# Mutating a nanobody against competence protein ComFB

The target, ComFB from unclassified Spirochaetota: MGLEDKYDLEKLRNRTMELVLKKIEKLMEERDDFCKCENCILDLVAYTLNHVKPFYMTSLLGPLDGGKKEKRIELEIDLAIKGGLKRIKEHPHHEDNKNISKYD

The starting nanobody: QWQLVESGGGLVQAGGSLRLSCTASGFTGEPILMGWYRQTAGNEREWVAFILLLGTAGYADSVKGRFTISRDNAKNTVYLQMNSLKPEDTAVYYCAATQLIREWGEYQVIRYWGQGTPVTVSS

Predicted complex (target, then binder):
Amino acid sequence: MGLEDKYDLEKLRNRTMELVLKKIEKLMEERDDFCKCENCILDLVAYTLNHVKPFYMTSLLGPLDGGKKEKRIELEIDLAIKGGLKRIKEHPHHEDNKNISKYD
Amino acid sequence: QWQLVESGGGLVQAGGSLRLSCTASGFTGEPILMGWYRQTAGNEREWVAFILLLGTAGYADSVKGRFTISRDNAKNTVYLQMNSLKPEDTAVYYCAATQLIREWGEYQVIRYWGQGTPVTVSS
Repeated sequence: MGLEDKYDLEKLRNRTMELVLKKIEKLMEERDDFCKCENCILDLVAYTLNHVKPFYMTSLLGPLDGGKKEKRIELEIDLAIKGGLKRIKEHPHHEDNKNISKYD
Repeated sequence: QWQLVESGGGLVQAGGSLRLSCTASGFTGEPILMGWYRQTAGNEREWVAFILLLGTAGYADSVKGRFTISRDNAKNTVYLQMNSLKPEDTAVYYCAATQLIREWGEYQVIRYWGQGTPVTVSS
């Protein structure tokens, strides 16, 4: 019997994932210098998440440190996104390149 | 367990419209994106559109300006509005949901598929 059988895990939020998705969606709205097909965007999201630490929180606690930890995570995300953009420019994952990806 | 239930396919004349729906349920976490693919006999599946959690969408060039993807988070439902349909849009349309699952310290992409809903556009 696991924790998800006893507790409502929907209250547990991965704040890093939320920030990454928000930043990448904003990037897609603001810039046109990278491929926005589904596979390239998935590669960017996965790369970014794999280069930043997860940070879980509940909605009840909020940012007790005045947002200092969240600001640090945002800086790490920005750096990871730069790396991810370079990766998808050098190794695009369009339909013709789908054999390069190890993702399901 | 998880389900992706598609509806809205059918027969329509060229120039007409259809609206596909896909309702997701039973996932342990919210998929980071949902989308649509299509497949004709003897061909590989073709990506059509996707929508991210906050509503940002992407489209294949062949459908830009004619198709619109949207989501209703309260119903866990994604829609594909298909306008100005052409005979070459005839296909089985599949809903897809994508999750990120953390294994061995890394996020892995897992994609789940619906059963498909056939669309036929007659000339």

Every structure here was a computed model, and every binding outcome a prediction rather than a measurement. Numbering is sequential along each chain, without an antibody scheme.

The site was mostly helical. The binder's CDR2 loop lay against target Leu21, Lys22, Glu25, Met28 and Ile41, while CDR3 reached target Met17, Leu49 and Asn50. Target Glu38 formed hydrogen bonds with binder framework residues Tyr37 and Trp47, and a salt bridge with binder Arg111. All mutations below are in the binder.

## Trial 1: p.Phe50Tyr, p.Leu52Phe, p.Thr56Gln, p.Tyr107Ala

This variant was predicted to bind more weakly than the starting design, which remained the parent sequence (the best so far). The three original CDR2 residues had all touched target Met28, and binder Tyr107 had hydrogen-bonded to target Asn14 and Asn50. The variant could not be placed reliably, so no single cause emerged.

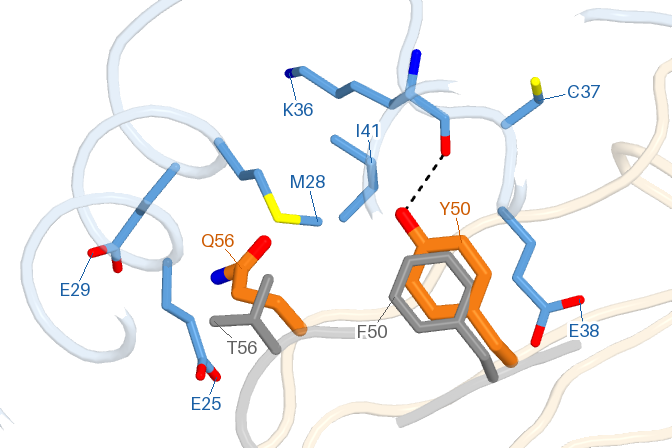
p.Phe50Tyr and p.Thr56Gln near target Glu25, Met28 and Glu38, with old side chains gray, new ones orange and target residues blue. Here and below, any dashes link polar atoms that lie close in one sampled model; the discussion ignores those that don't recur across predictions.

## Trial 2: p.Leu54Phe

p.Leu54Phe left the nanobody a far stronger predicted binder and was carried forward. In CDR2, leucine had rested against target Lys22 and Glu25, with a backbone hydrogen bond to the latter. Phenylalanine kept these contacts and added target Glu18 and Leu21, suggesting that its broad ring covered more of the helix. Elsewhere, binder Arg102 left target Pro54 for the like-charged target Arg13, and binder Tyr107 lost its bond to target Asn14.

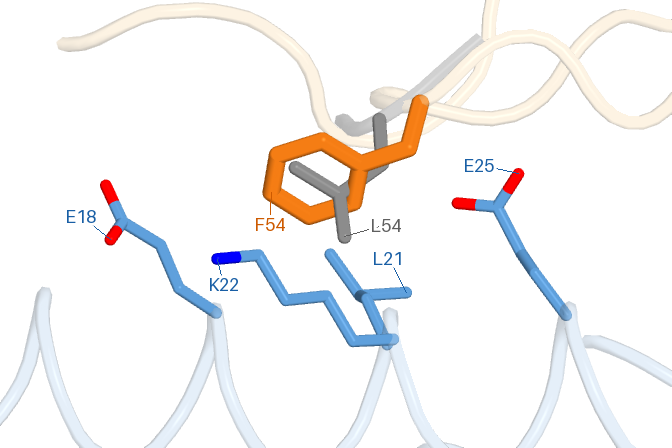
p.Leu54Phe beside target Glu18, Leu21, Lys22 and Glu25.

## Trial 3: p.Phe50His, p.Leu52Phe, p.Phe54Tyr, p.Arg102Leu

With these changes, the modeled hold on the target was far looser. Binder His50 hydrogen-bonded to target Glu38 but gave up target Met28 and Ile41. Binder Tyr54 lost target Glu18, binder Leu102 had no steady partner, and binder Phe52 kept leucine's contacts. The pose also shifted, costing binder Trp47 its bond to target Glu38. Reduced nonpolar packing probably contributed.

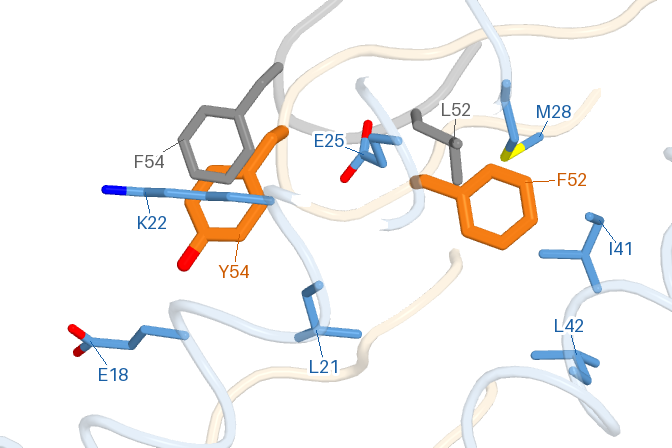
p.Phe54Tyr and p.Leu52Phe near target Leu21, Glu25 and Met28.

## Trial 4: p.Leu33Asp, p.Leu52Phe, p.Thr56Ala, p.Tyr107Asn

The predicted effect on binding was strongly unfavorable, and no dependable pose emerged. Binder Leu33 had touched target Glu38 and Leu42, so aspartate may have set one acid against another. Alanine also removed the binder's Thr56 hydroxyl, a hydrogen-bond partner of target Glu25.

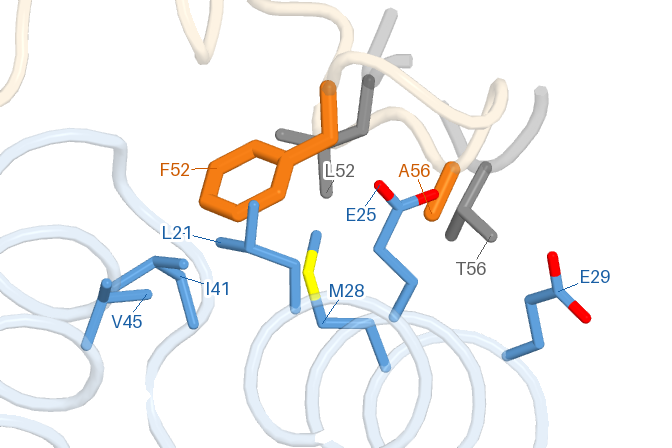
p.Leu52Phe and p.Thr56Ala near target Glu25, Met28 and Glu29.

## Trial 5: p.Leu52Arg

The p.Leu52Arg variant was predicted to be a far weaker binder than the parent sequence. Leucine had nestled against target Glu25, Met28 and Ile41. The variant's placement was uncertain, but a long, charged side chain probably suited this largely greasy patch poorly, despite the nearby glutamate.

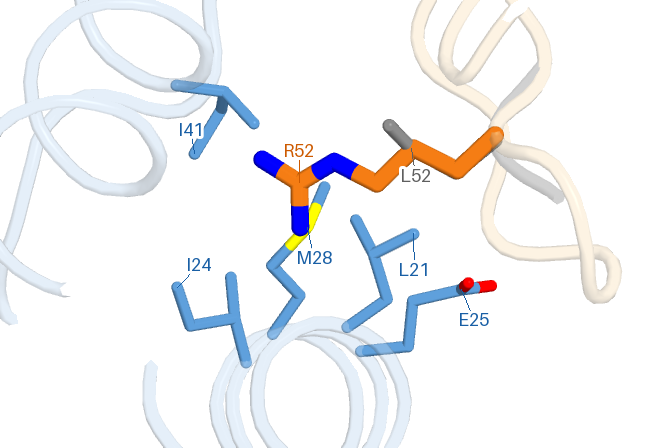
p.Leu52Arg laid onto the parent's pose, near target Glu25, Met28 and Ile41.

## Trial 6: p.Glu106Arg

p.Glu106Arg left an about equally good binder in the prediction and was not kept. This CDR3 glutamate had only grazed target Asn50. Arginine touched it more fully, while binder Arg111 lost a hydrogen bond to target Asn39. Tolerance of a charge reversal suggested a peripheral position.

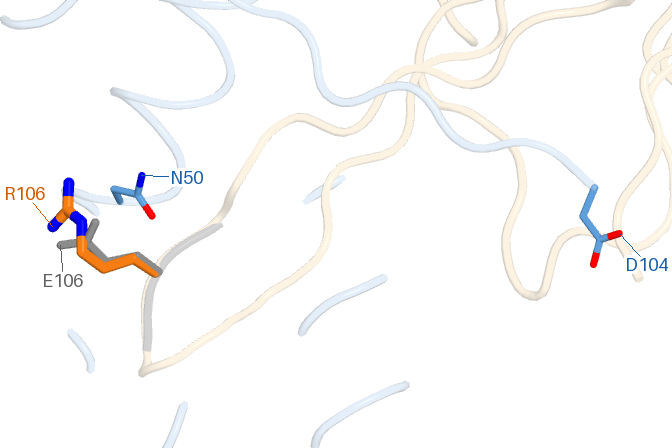
p.Glu106Arg near target Asn50 and Asp104.

## Trial 7: p.Leu33Ala, p.Thr98Asn, p.Arg102Trp, p.Glu106Arg

These changes made the computed hold tighter, and all four entered the parent sequence. Binder Asn98 kept threonine's contact with target Leu42 and added a hydrogen bond to target Glu38, while the smaller binder Ala33 only brushed both. Binder Trp102 lay against target Arg13 without arginine's like charge, and binder Arg106 skimmed target Asn50.

The pose shifted, and the losses included binder Trp47's bond to target Glu38 and binder Tyr107's contact with target Met17. The new bond and relieved repulsion may have outweighed these, but neither was tested alone.

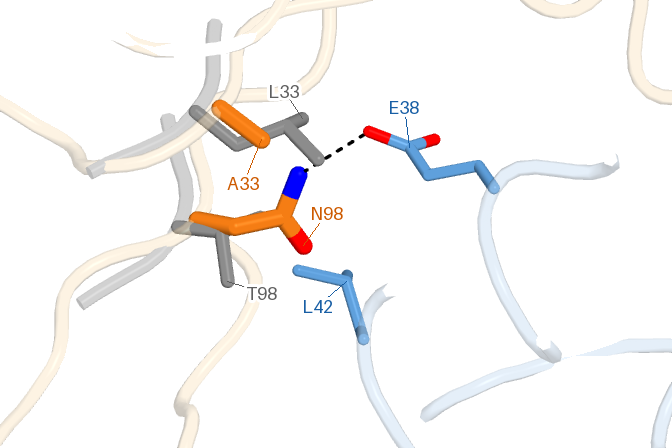
p.Thr98Asn and p.Leu33Ala beside target Glu38 and Leu42.

## Trial 8: p.Phe50Lys

For p.Phe50Lys, the computed effect was strongly unfavorable. The CDR2 ring had spanned target Met28, Cys37, Glu38 and Ile41, whereas the variant found no trustworthy pose. Lysine could in principle pair with the glutamate, but apparently could not replace the ring's nonpolar surface.

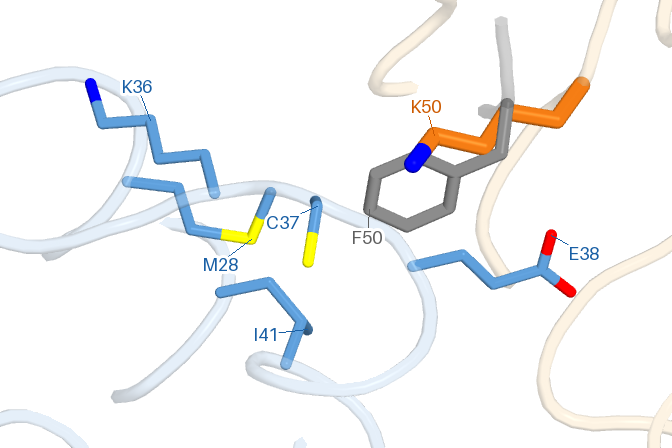
p.Phe50Lys near target Met28, Cys37, Glu38 and Ile41.

## Trial 9: p.Gly55Asp

The p.Gly55Asp variant was essentially no different in predicted binding and was set aside. Both glycine and aspartate hydrogen-bonded to target Glu25 through the backbone, which may explain why adding a side chain here mattered little.

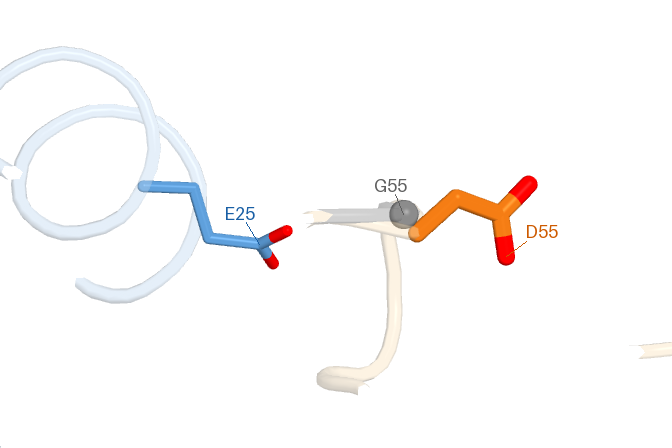
p.Gly55Asp beside target Glu25.

## Trial 10: p.Ile32Tyr, p.Phe54Tyr, p.Gly55Lys, p.Tyr107Arg

These mutations left a far weaker predicted binder, with no reliable placement. Binder Ile32, in CDR1, had fitted against target Met17, Leu21 and Leu42, where tyrosine may have been too bulky. Binder Tyr107 had touched target Arg13, so arginine risked repulsion. Neither explanation was isolated.

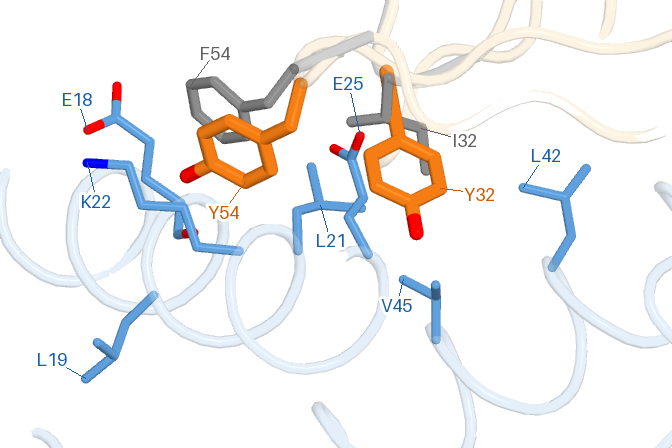
p.Phe54Tyr and p.Ile32Tyr laid onto the parent's pose, near target Leu21, Lys22 and Leu42.

## Trial 11: p.Asn98Ser, p.Leu100Ala, p.Gln108Glu, p.Val109Ile

The modeled hold was neither clearly tighter nor looser, so the parent sequence stood. Binder Ser98 lost the hydrogen bond to target Glu38, and binder Ala100 largely withdrew from target Met17 and Leu49. Binder Ile109 met target Ala46 more fully than valine had, while position 108 still lacked a steady partner. The losses were apparently minor or offset.

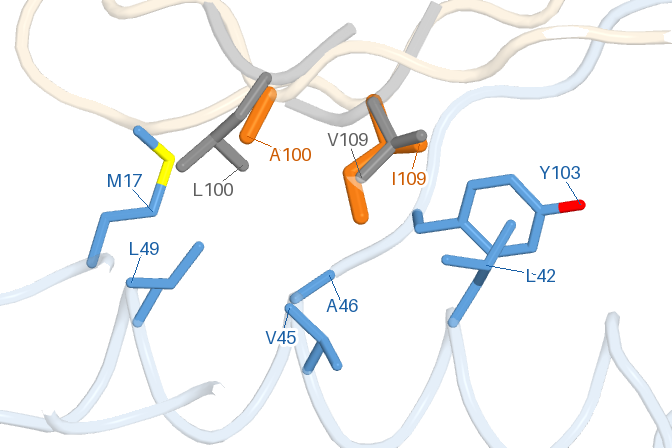
p.Val109Ile and p.Leu100Ala near target Met17, Ala46 and Leu49.

## Trial 12: p.Leu100Ala

Alone, p.Leu100Ala had a roughly null predicted effect and was not kept. Leucine had touched target Met17 and Leu49, and alanine retained only the methionine. That extra CDR3 contact seemed to contribute little.

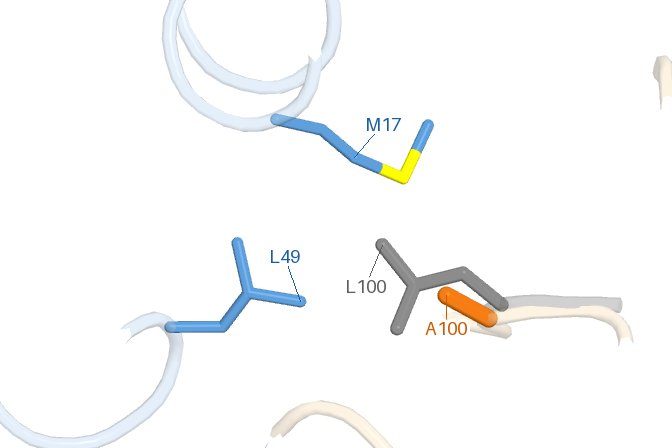
p.Leu100Ala beside target Met17 and Leu49.

## Trial 13: p.Phe54Ser

The p.Phe54Ser variant was computed to bind far more weakly than the parent sequence. Serine hydrogen-bonded to target Glu25 but lost the backbone bond and the ring's packing across target Glu18, Leu21, Lys22 and Glu25. As the pose shifted, binder Ile32 left target Met17 and Leu21, and binder Leu52 left target Met28. The ring thus appeared to help seat its neighbors too.

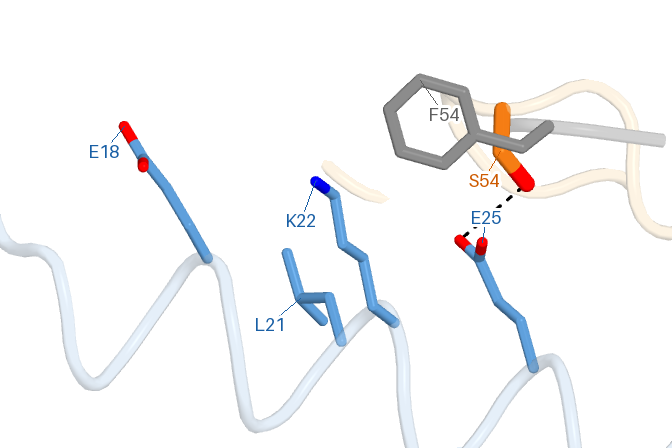
p.Phe54Ser beside target Glu18, Leu21, Lys22 and Glu25.

## Trial 14: p.Leu52Tyr, p.Ala57Trp, p.Tyr107Leu, p.Ile110Glu

This set left a much weaker binder in the prediction, with its pose unresolved. Binder Leu52 and, faintly, Ala57 had touched target Met28, so two large rings may have crowded that spot. Binder Tyr107's contacts and binder Ile110's packing against target Lys102 were also at stake.

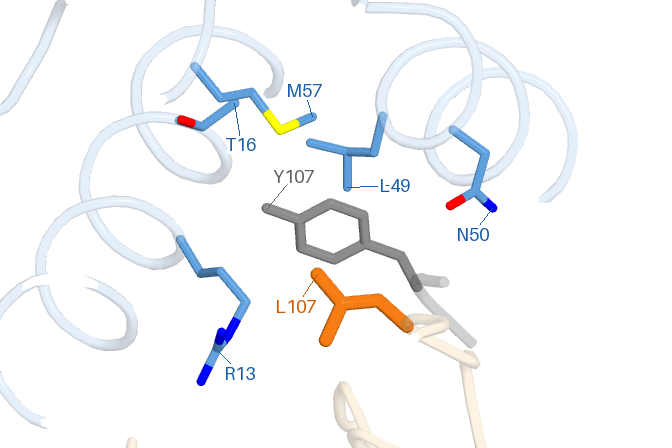
p.Tyr107Leu laid onto the parent's pose, near target Arg13, Leu49 and Asn50.

## Trial 15: p.Gly35Glu, p.Leu52Thr, p.Asn98Asp, p.Tyr107Thr

After these changes, the expected hold was far looser. Binder Gly35 had bordered target Glu38 and binder Asn98 had bonded to it, so two new acids plausibly repelled it. The threonines also offered less packing surface. Without a credible pose, these remained conjectures.

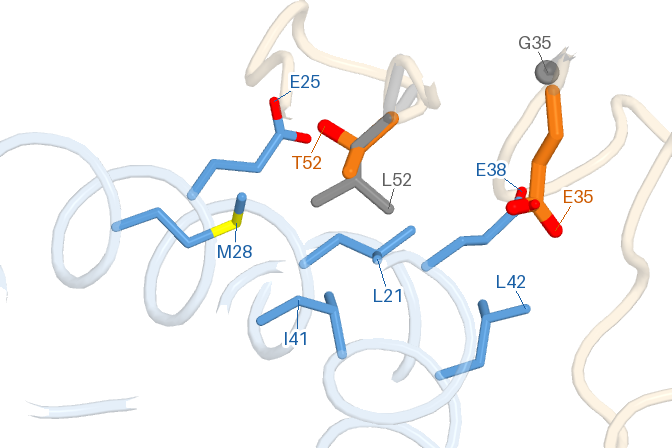
p.Leu52Thr and p.Gly35Glu laid onto the parent's pose, near target Met28, Glu38 and Ile41.

## Trial 16: p.Tyr112Thr

The predicted effect of p.Tyr112Thr was about neutral, and it was dropped. Threonine lost a faint CDR3 contact with target Tyr103. Binder Trp47 gained contacts with target Asn97 and Ile100, and binder Asp61 hydrogen-bonded to target Ser101, without evident benefit.

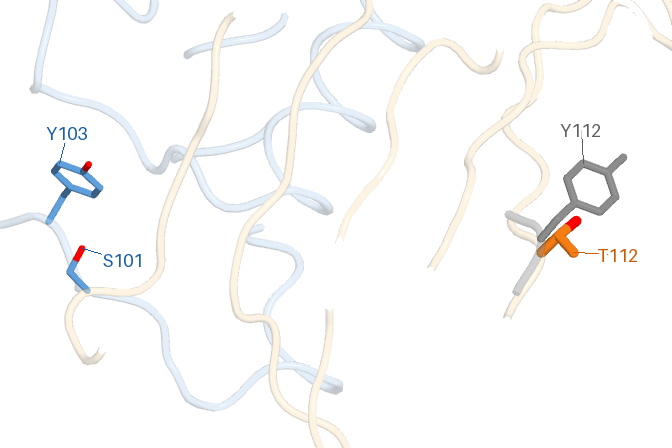
p.Tyr112Thr near target Ser101 and Tyr103.

## Trial 17: p.Thr28Pro, p.Leu100Val, p.Trp102Phe, p.Val109Ile

This variant roughly matched the parent sequence in predicted binding and did not replace it. Binder Val100 still touched target Met17 and Leu49, and binder Phe102 still met target Arg13, consistent with conservative swaps. Binder Ile109 made fuller contact with target Leu42, Val45 and Ala46, while binder position 28 stayed off the interface.

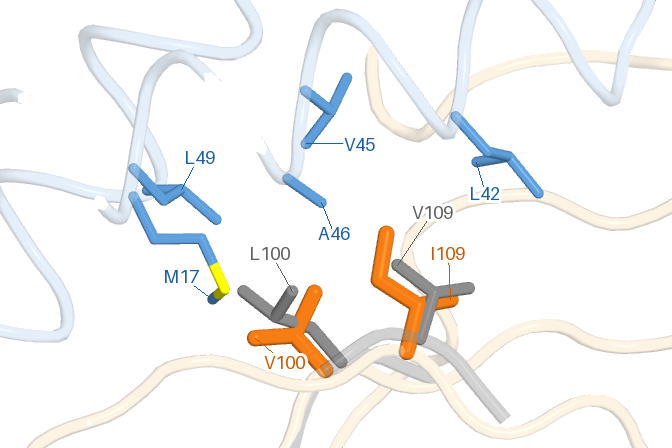
p.Val109Ile and p.Leu100Val near target Met17, Val45 and Leu49.

## Trial 18: p.Ile32Val

p.Ile32Val left an about equally good predicted binder and was not adopted. The shorter CDR1 side chain kept target Leu21 but lost target Met17 and Leu42, contacts that were apparently dispensable.

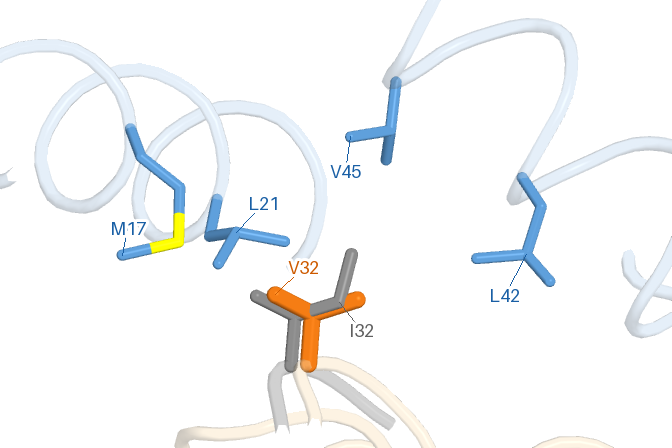
p.Ile32Val near target Met17, Leu21 and Leu42.

## The final design

The best design came from trial 7 and was predicted to bind far better than the start. It carried p.Leu33Ala, p.Leu54Phe, p.Thr98Asn, p.Arg102Trp and p.Glu106Arg.

Its sequence: QWQLVESGGGLVQAGGSLRLSCTASGFTGEPIAMGWYRQTAGNEREWVAFILLFGTAGYADSVKGRFTISRDNAKNTVYLQMNSLKPEDTAVYYCAANQLIWEWGRYQVIRYWGQGTPVTVSS

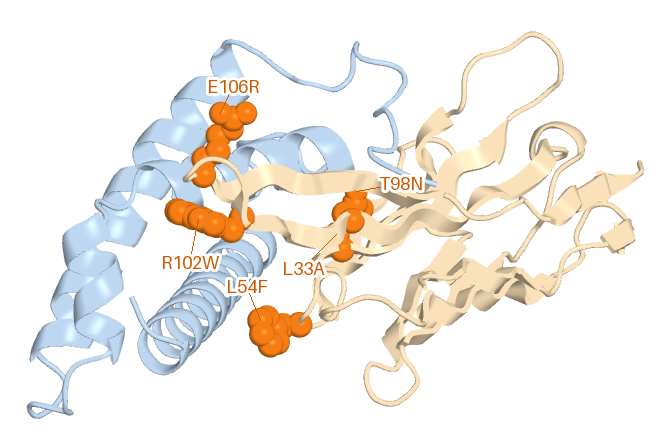
The final complex, with the target pale blue, the binder pale orange and side chains that differ from the start as orange spheres.

## What ComFB wants from a binder

The predictions chiefly favored a hydrophobic CDR2: binder Phe54 across the target helix from Glu18 to Glu25, and binder Phe50 and Leu52 against target Met28 and Ile41. They also favored, as part of a group of mutations, a small residue at binder position 33, a neutral polar one at 98 beside target Glu38, and an aromatic one at 102 against target Arg13. Binder positions 32, 55, 100, 106 and 112 tolerated the single mutations tried.

The predictions argued against a positive charge at binder position 50 or 52, even with target glutamates nearby, and against a small polar residue at 54. Adding acids near target Glu38 and replacing binder Tyr107 also looked risky, although both were tried only alongside other mutations.